# Learning What a Four-Helix Bundle Wants from a Small Binder

A tyrosine stands out at this binding site: an aromatic side chain on a surface otherwise rich in lysine and arginine, with a few acidic residues nearby. The target is a four-helix bundle protein from Bacteria, and the binder is a 65-residue minibinder. All structures and outcomes here are computed, not measured, and any predicted effect on binding may be mistaken.

Target sequence: MVLRVEDLEIYRMAEELSDIVWDICIKWDYFPKSTTGKQLVRSADSISANLSEGHGRFHFKERINFCYFARGSLEETKVWVAKAKRRNLIPEDHTRLTQLLDELPIKLNAYIKSIRNAYDKNRY

Starting binder sequence: MEEKVEELAKKIEGASDKEIFDALLEFYQSTGLSLEEYVEAMKKARKLFNDSVIDILAGVVELIQ

Co-folded model of the target and the binder:
Amino acid sequence: MVLRVEDLEIYRMAEELSDIVWDICIKWDYFPKSTTGKQLVRSADSISANLSEGHGRFHFKERINFCYFARGSLEETKVWVAKAKRRNLIPEDHTRLTQLLDELPIKLNAYIKSIRNAYDKNRY
Amino acid sequence: MEEKVEELAKKIEGASDKEIFDALLEFYQSTGLSLEEYVEAMKKARKLFNDSVIDILAGVVELIQ
């Protein structure tokens, strides 16, 4: 309530990544859209979805697990972006997409550390 | 308050994630603000901080709540 998931920089960046992925994939021909696009959109959308679900959890263990699910979805998104680039579906030098994929893991780890640190301080 | 937040921002510039966490918690404890007032003050001062500070604040708020 006090700090909403929408206030988090990692959430805002994940939502932007989802929008970029959608805008790219929706323009593709049917075959790449229904194969590569389907997987890429799903994995990208899962990043913010998992962050939001974890934010609503009562127990620290569940919250941390959803953070790890988000990190896993980010890694999968990187794989599908790489495939899309090799398939000439995304330009190799898409600047903003590359920035988000490089920066999100770092910021997500900072968020995870902060949640873990809160748990550790509660044990003392 | 604005001056205190600016001093906080200078204090944590270049700090590790753990140092930022601890400084944010100490700041809350020192000001006597309600949690809501504290979070609003930090959100209003977002531009003074690097991008990770609000994400680290999430853990601090979790600890306080």
């Amino acid at each position: 309530m006090v700090l909403r998931v929408e206030d988090l920089e990692i959430y805002r960046m994940a939502e932007e990544l989802s929008d970029i992925v959608w805008d790219i994939c929706i323009k593709w021909d049917y075959f790449p859209k229904s194969t590569t696009g389907k997987q890429l959109v799903r994995s990208a959308d899962s990043i913010s979805a998992n962050l939001s679900e974890g934010h609503g959890r009562f127990h620290f263990k569940e919250r941390i697990n959803f953070c790890y699910f988000a990190r896993g979805s980010l890694e999968e998104t990187k794989v599908w972006v790489a495939k899309a680039k090799r398939r000439n579906l995304i330009p190799e030098d898409h600047t903003r997409l590359t920035q988000l994929l490089d920066e999100l893991p770092i910021k997500l780890n900072a968020y995870i550390k902060s949640i873990r640190n809160a748990y550790d301080k509660n044990r003392y | 308050m604005e001056e205190k937040v600016e001093e906080l921002a200078k204090k944590i510039e270049g700090a590790s994630d753990k140092e930022i966490f601890d400084a944010l918690l100490e700041f809350y404890q020192s000001t006597g603000l309600s949690l809501e007032e504290y979070v609003e003050a930090m959100k209003k001062a977002r531009k003074l901080f690097n991008d990770s500070v609000i994400d680290i604040l999430a853990g601090v708020v979790e600890l306080i709540q």

The target's tyrosine is Tyr111. In the starting model, the binder's Ala58 packs against it, while binder Asp55 reaches the backbone of target Glu9 and Ile10. Binder Phe21 covers target Ser114, Asn117, Ala118 and Lys121. Each mutant below starts from the best design so far.

## 1. Val39Trp, Arg46Ala and Ala58Leu

This triple mutant, with two changes in helix 3 and one in helix 4, is predicted to be highly damaging, so the best design so far stays unchanged. Before mutation, Val39 packs on target Val2, Arg46 pairs with Glu9 and hydrogen-bonds to the backbone of Asp7, and Ala58 packs on Tyr111. The mutant has no reliably modelled interface, so the blame cannot be divided among the three.

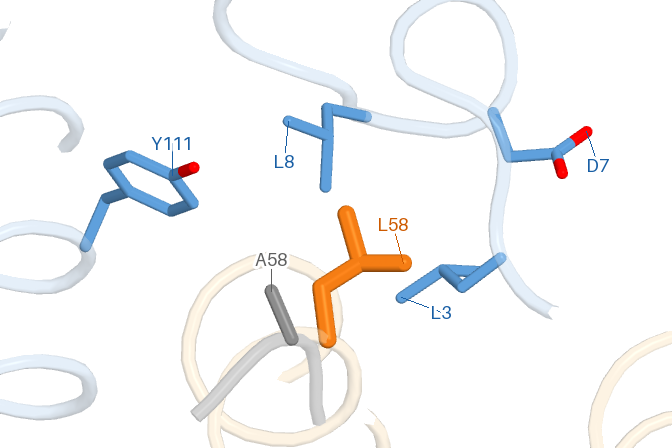
Ala58Leu, with the old side chain gray, the new one orange and target residues Leu3, Asp7, Leu8 and Tyr111 blue; the mutant is laid onto the earlier design's pose. Dashes in these pictures mark polar contacts in a single prediction; the text counts only contacts that most of the models share.

## 2. Gly59Leu

This single mutation in helix 4 is predicted to be strongly deleterious and is not kept. Gly59 has no side chain, and its backbone hydrogen-bonds to target Ser114. With leucine, the model no longer settles on a dependable arrangement. Leucine's added bulk probably crowds this close approach.

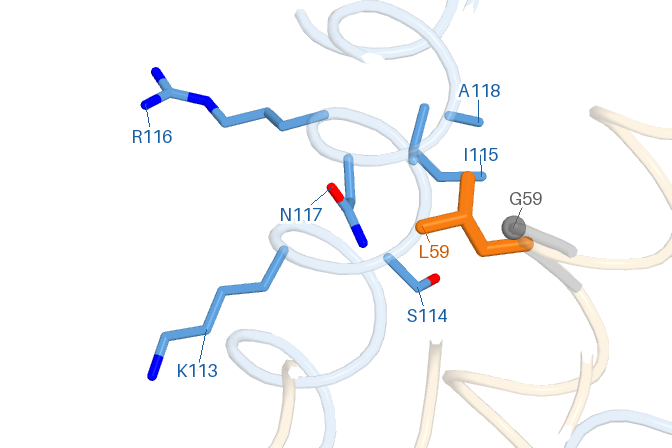
Gly59Leu, laid onto the earlier design's pose, with target residues Lys113, Ser114, Ile115, Arg116, Asn117 and Ala118.

## 3. Gln65Phe

Changing the last residue, in a loop, is predicted to make the design bind more weakly, and the mutation is dropped. Gln65 only grazes target Val2, and Phe65 finds no lasting contact at all. Elsewhere, binder Asp17 loses its packing on Ala110. A large hydrophobic side chain without a partner likely has little to offer here.

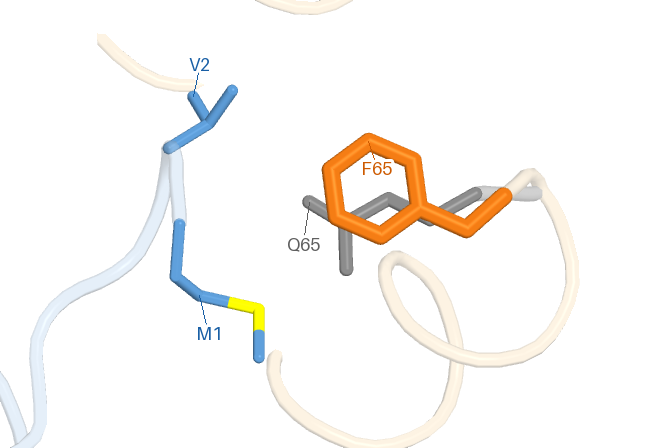
Gln65Phe, with target residues Met1 and Val2.

## 4. Arg46Tyr

This helix 3 mutation is predicted to be severely damaging, and Arg46 remains. The arginine forms a salt bridge with target Glu9 and a side-chain hydrogen bond to the backbone of Asp7, despite sitting near the like-charged Arg12. The tyrosine version yields no trustworthy pose. Tyrosine lacks the positive charge that suits these acidic neighbors, which may be the reason.

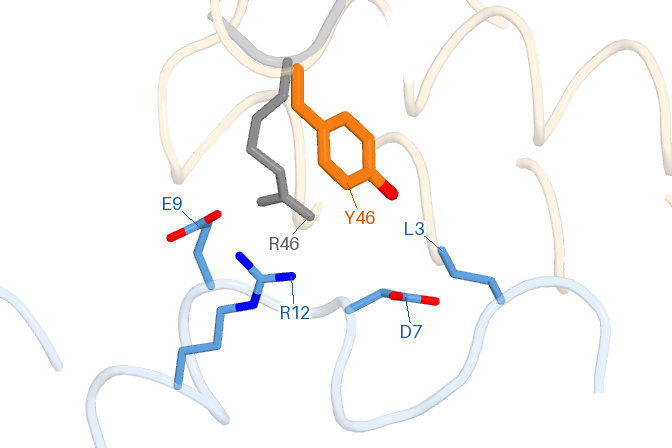
Arg46Tyr, laid onto the earlier design's pose, with target residues Leu3, Asp7, Glu9 and Arg12.

## 5. Asp17Trp

This helix 2 mutant is predicted to bind more tightly and becomes the best design so far. Asp17 makes a salt bridge with target Lys113 and packs on Ala110. Trp17 gives up that charge pairing and instead packs on Lys113, Ser114 and Asn117, while binder Lys18 gains packing on Asn117. The backbone hydrogen bonds from Asp55 and Gly59 to Ser114 disappear. Tryptophan's large surface plausibly outweighs those losses.

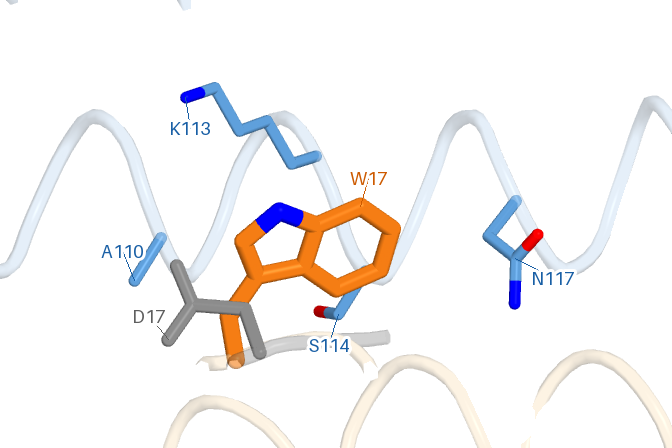
Asp17Trp, with target residues Ala110, Lys113, Ser114 and Asn117.

## 6. Lys43Val, Ala58Val and Gly59Tyr

Together, these mutations in helices 3 and 4 are predicted to be highly deleterious, and none is carried forward. Lys43 has a salt bridge with target Asp7, Ala58 packs on Tyr111, and Gly59 lies lightly against Ser114, Ile115 and Ala118. The mutant's placement is too uncertain to read. Losing a charge and adding bulk could both matter, but this mutant cannot separate them.

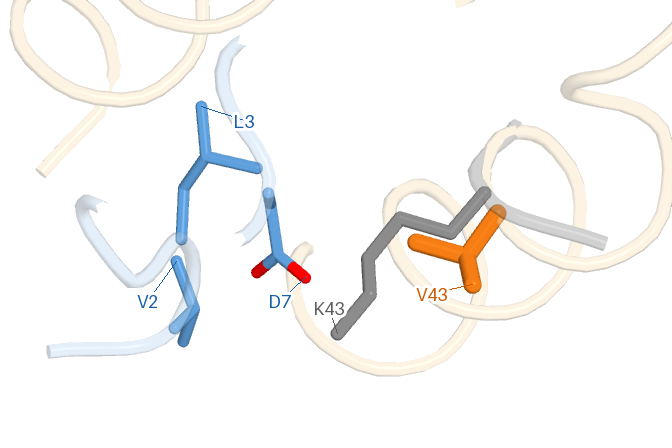
Lys43Val, laid onto the earlier design's pose, with target residues Val2, Leu3 and Asp7.

## 7. Phe21Leu, Asp51Thr and Val61Ala

This combination, one change in helix 2 and two in helix 4, is predicted to bind far more weakly, so it is set aside. Phe21 packs on target Ser114, Asn117 and Lys121; Asp51 has a salt bridge with Lys107 but sits near acidic Glu9 and Glu103; Val61 makes only slight contact with Val2. The model offers no firm pose, leaving the three effects entangled.

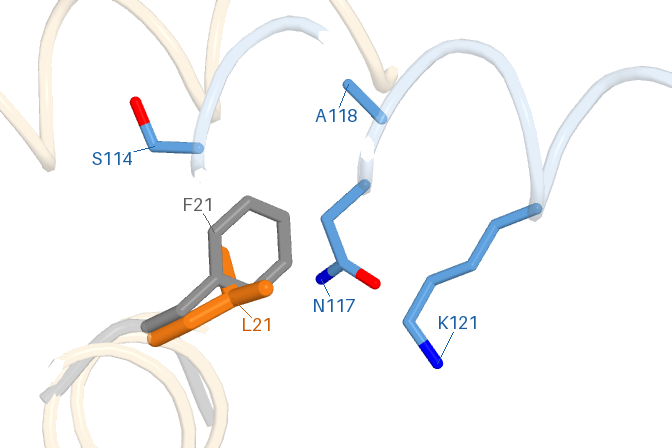
Phe21Leu, laid onto the earlier design's pose, with target residues Ser114, Asn117, Ala118 and Lys121.

## 8. Trp17Asp, Ile56Val and Ala58Gly

Returning position 17 to aspartate while trimming two helix 4 side chains is predicted to be very damaging; the best design so far is retained. Trp17 packs on target Lys113, Ser114 and Asn117, Ile56 on Ser114, and Ala58 on Tyr111. All three mutations shrink a side chain, so lost packing is a reasonable suspicion, though the interface is not modelled with confidence.

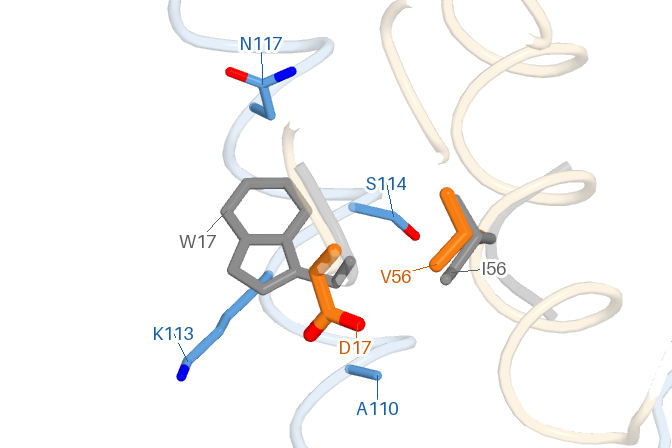
Trp17Asp and Ile56Val, laid onto the earlier design's pose, with target residues Ala110, Lys113, Ser114 and Asn117.

## 9. Phe21Tyr

This helix 2 mutation, which adds just a hydroxyl group, is predicted to be strongly deleterious, and Phe21 stays. The phenylalanine packs on target Ser114, Asn117 and Lys121. With tyrosine, the predicted binding arrangement becomes unreliable. The added polar group may be poorly accommodated where the plain ring fits.

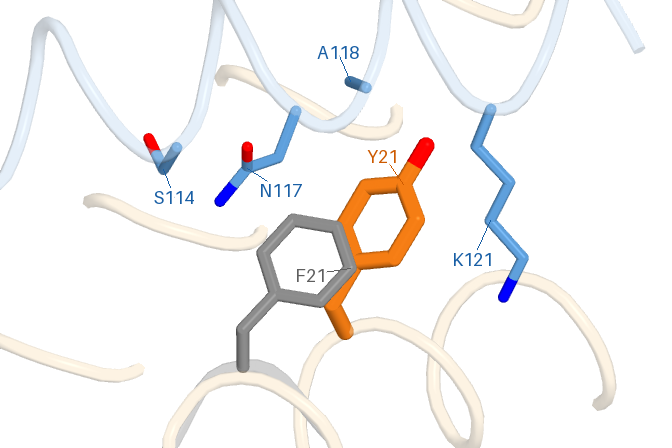
Phe21Tyr, with target residues Ser114, Asn117, Ala118 and Lys121.

## 10. Glu6Lys, Trp17Asp and Glu62Ala

This mutant, with changes in helices 1, 2 and 4, is predicted to be neutral overall, and none of its mutations is adopted. Position 6 has no lasting target contact before or after. Asp17 packs on Ala110 and Lys113, while Ala62 replaces a salt bridge with Arg63 and packing on Ala118 with packing on Phe60. Binder Asp22 gains a salt bridge with Lys121, Val39 packs on Leu3, and Gly59 regains its backbone hydrogen bond to Ser114; Lys18 loses Asn117. Gains and losses may offset each other.

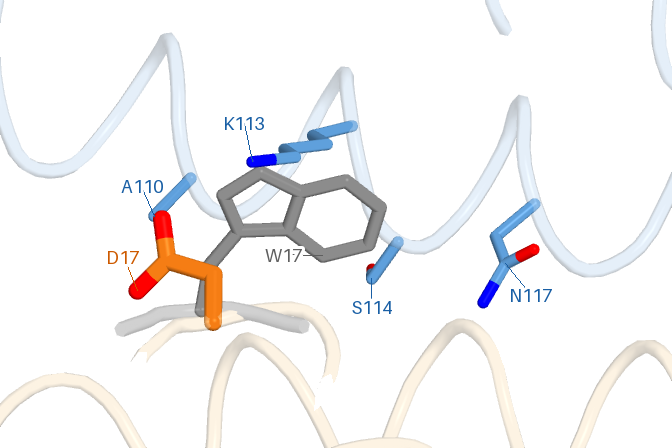
Trp17Asp, with target residues Ala110, Lys113, Ser114 and Asn117.

## 11. Lys18Val, Ala58Lys and Gln65His

These mutations in helix 2, helix 4 and the final loop are jointly predicted to be highly damaging, so they are discarded. Lys18 packs on target Asn117 though it lies near like-charged Lys121, Ala58 packs on Tyr111, and Gln65 touches Val2 only lightly. No pose emerges that can be trusted, and the contacts do not reveal which change matters most.

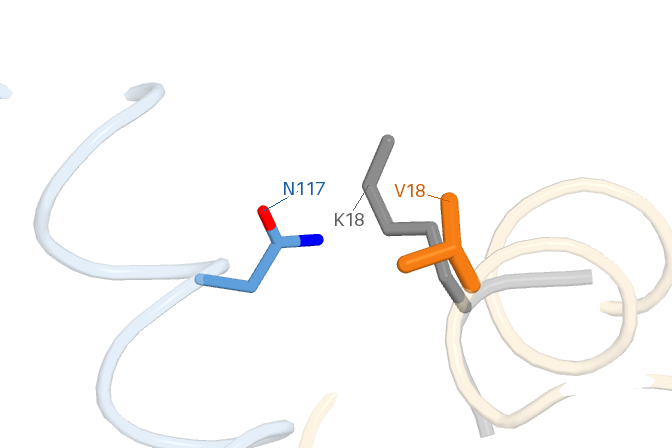
Lys18Val, laid onto the earlier design's pose, with target residue Asn117.

## 12. Arg46Lys

This helix 3 mutation is predicted to be tolerated with essentially no change, and the best design so far keeps Arg46. Lys46 loses the listed contacts with target Asp7 and Glu9 and remains near like-charged Arg12. Meanwhile, Ile54 packs on Asp7, and the backbones of Ile56 and Gly59 hydrogen-bond to Ser114; Asp51 loses Lys107 and Glu62 loses Ala118. Keeping the positive charge may help explain the tolerance.

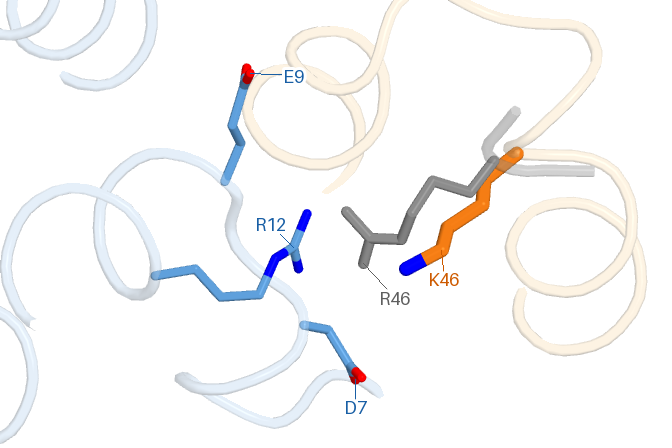
Arg46Lys, with target residues Asp7, Glu9 and Arg12.

## 13. Trp17Tyr

Exchanging one aromatic for another in helix 2 is predicted to make binding weaker, so Trp17 stays. Tyr17 still packs on target Lys113 and Ser114, and its side chain hydrogen-bonds to Asn117 and to the backbone of Lys113. Gly59 also regains its backbone bond to Ser114, but Lys18 loses Asn117. Tyrosine's smaller ring system may cost more than the new hydrogen bonds return.

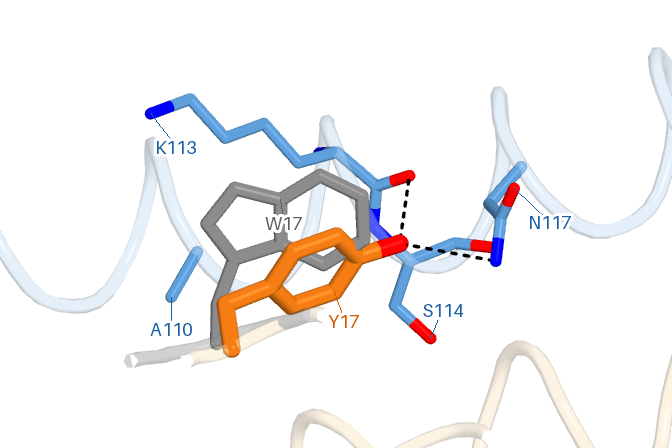
Trp17Tyr, with target residues Ala110, Lys113, Ser114 and Asn117.

## 14. Arg46Leu

This helix 3 mutation is predicted to be severely deleterious and is rejected. Arg46 has its salt bridge with target Glu9 and its hydrogen bond to the Asp7 backbone; leucine leaves the model without a convincing pose. An uncharged, hydrophobic side chain is probably a poor match for this acidic pair.

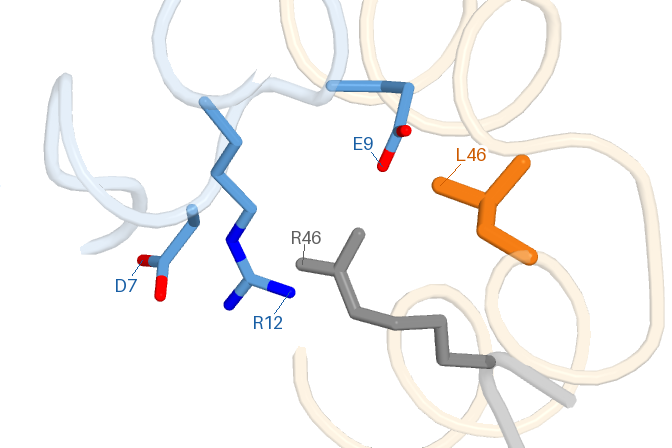
Arg46Leu, laid onto the earlier design's pose, with target residues Asp7, Glu9 and Arg12.

## 15. Glu62Leu

This helix 4 mutation is predicted to be advantageous and is carried forward in a new best design so far. Glu62 has a salt bridge with target Arg63 and packs on Ala118. Leu62 drops the charge pairing but packs on Arg63, Ile115 and Ala118, while the backbones of Ile56 and Gly59 hydrogen-bond to Ser114. A hydrophobic side chain likely suits Ile115 and Ala118 better.

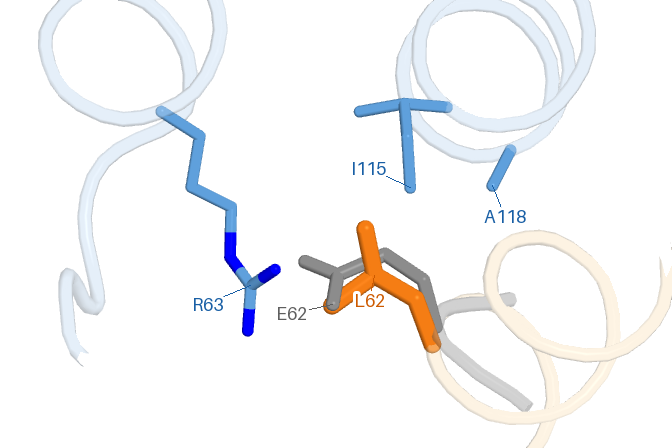
Glu62Leu, with target residues Arg63, Ile115 and Ala118.

## 16. Asp51Leu

This mutation in helix 4 is predicted to bind far more weakly, and Asp51 is retained. The aspartate packs on target Glu9 and Lys107, despite the like charge of Glu9. Leu51 finds no stable partner, and the whole binder shifts: Glu36 loses Val2, Lys43 loses Leu3, and Ile56 loses its backbone hydrogen bond to Ser114. The contacts do not show why leucine triggers the shift.

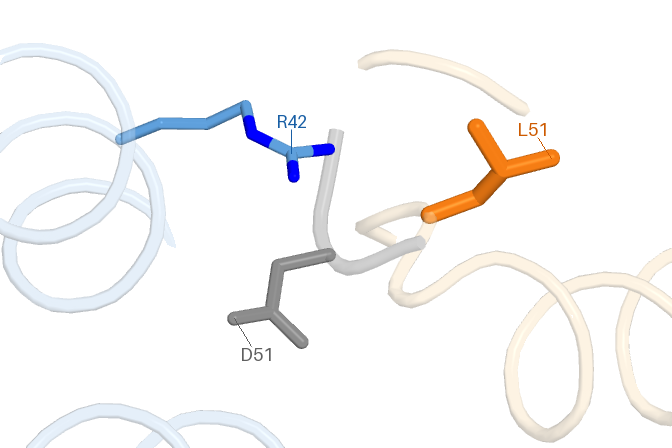
Asp51Leu, with the old binder laid onto the new pose and target residue Arg42.

## 17. Leu35Val

This helix 3 mutation is predicted to be neutral, so the best design so far keeps leucine. Leu35 packs on target Val2, whereas the smaller Val35 only skims it. That contact apparently contributes little on its own.

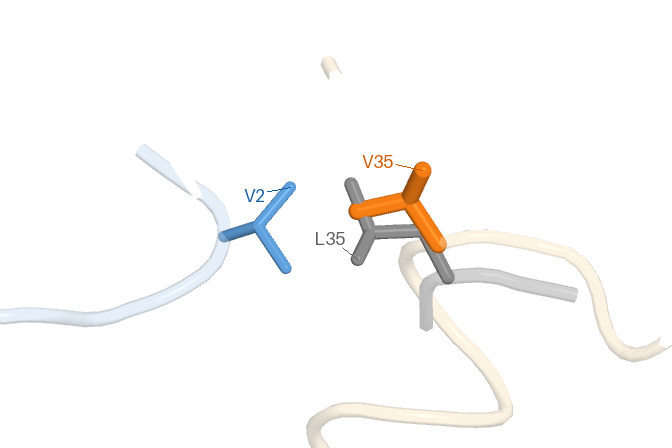
Leu35Val, with target residue Val2.

## 18. Leu35Ile, Arg46Phe and Asp51Pro

This triple mutant, spanning helices 3 and 4, is predicted to be beneficial, and all three mutations enter the new best design so far. Ile35 still packs on target Val2. Phe46 has no steady target contact, but binder Lys47 now makes a salt bridge with Asp7, though near like-charged Arg12. Pro51 packs on Glu9, and the backbone of Ser52 hydrogen-bonds to Glu9. Lys47 may replace some of the lost positive charge, but no single mutation can claim the gain.

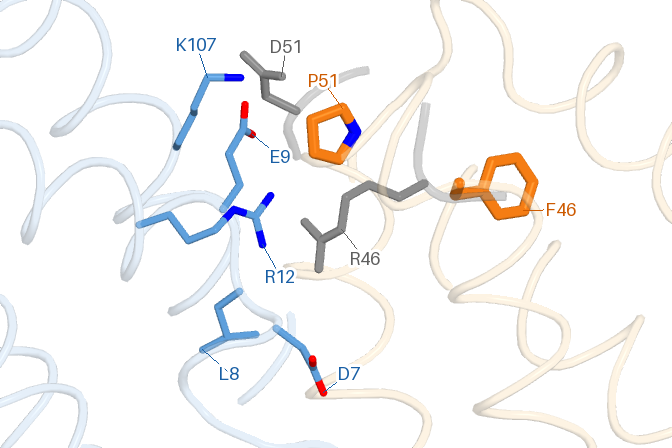
Asp51Pro and Arg46Phe, with target residues Asp7, Leu8, Glu9, Arg12 and Lys107.

## The final design

The overall best is this last mutant, which combines Asp17Trp, Leu35Ile, Arg46Phe, Asp51Pro and Glu62Leu. It is predicted to bind much more tightly than the starting design.

Final binder sequence: MEEKVEELAKKIEGASWKEIFDALLEFYQSTGLSIEEYVEAMKKAFKLFNPSVIDILAGVVLLIQ

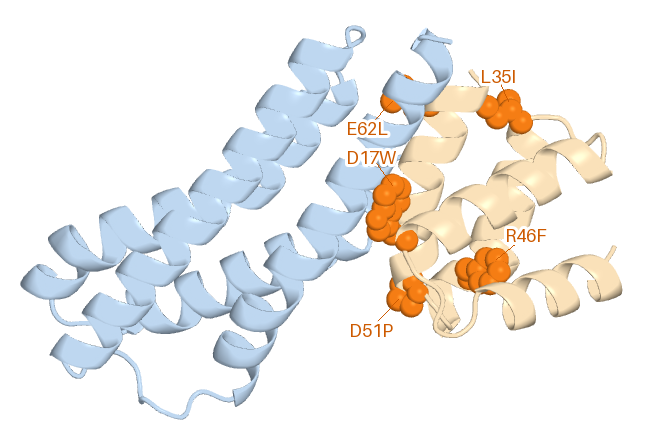
The whole final complex, with the target pale blue, the binder pale orange and the side chains that differ from the start shown as orange spheres.

## What this target wants from a binder

The predictions favor a broad aromatic surface from helix 2. Tryptophan at 17 is preferred to tyrosine against Lys113, Ser114 and Asn117, although a combined mutant returning it to aspartate comes out neutral. Phenylalanine at 21 looks important: tyrosine alone is strongly disfavored, and leucine fails in a combination.

In helix 4, leucine at 62 suits Ile115 and Ala118. Glycine at 59 should stay small, since leucine alone is badly disfavored. Alanine at 58, beside Tyr111, is best left alone for now; every replacement fails, but always in company.

Near Asp7 and Glu9, the predictions favor positive charge from helix 3. Lysine can replace Arg46, while tyrosine and leucine cannot. Phenylalanine appears there only in a successful combination where Lys47 reaches Asp7, so that exception may depend on its partners. Likewise, position 51 rejects leucine alone but accepts proline within that same combination. Position 35 needs only a modest hydrophobic side chain near Val2.

Avoid adding bulk at Gly59, polarity at Phe21, or a large hydrophobic residue at the chain's end, where it finds no partner.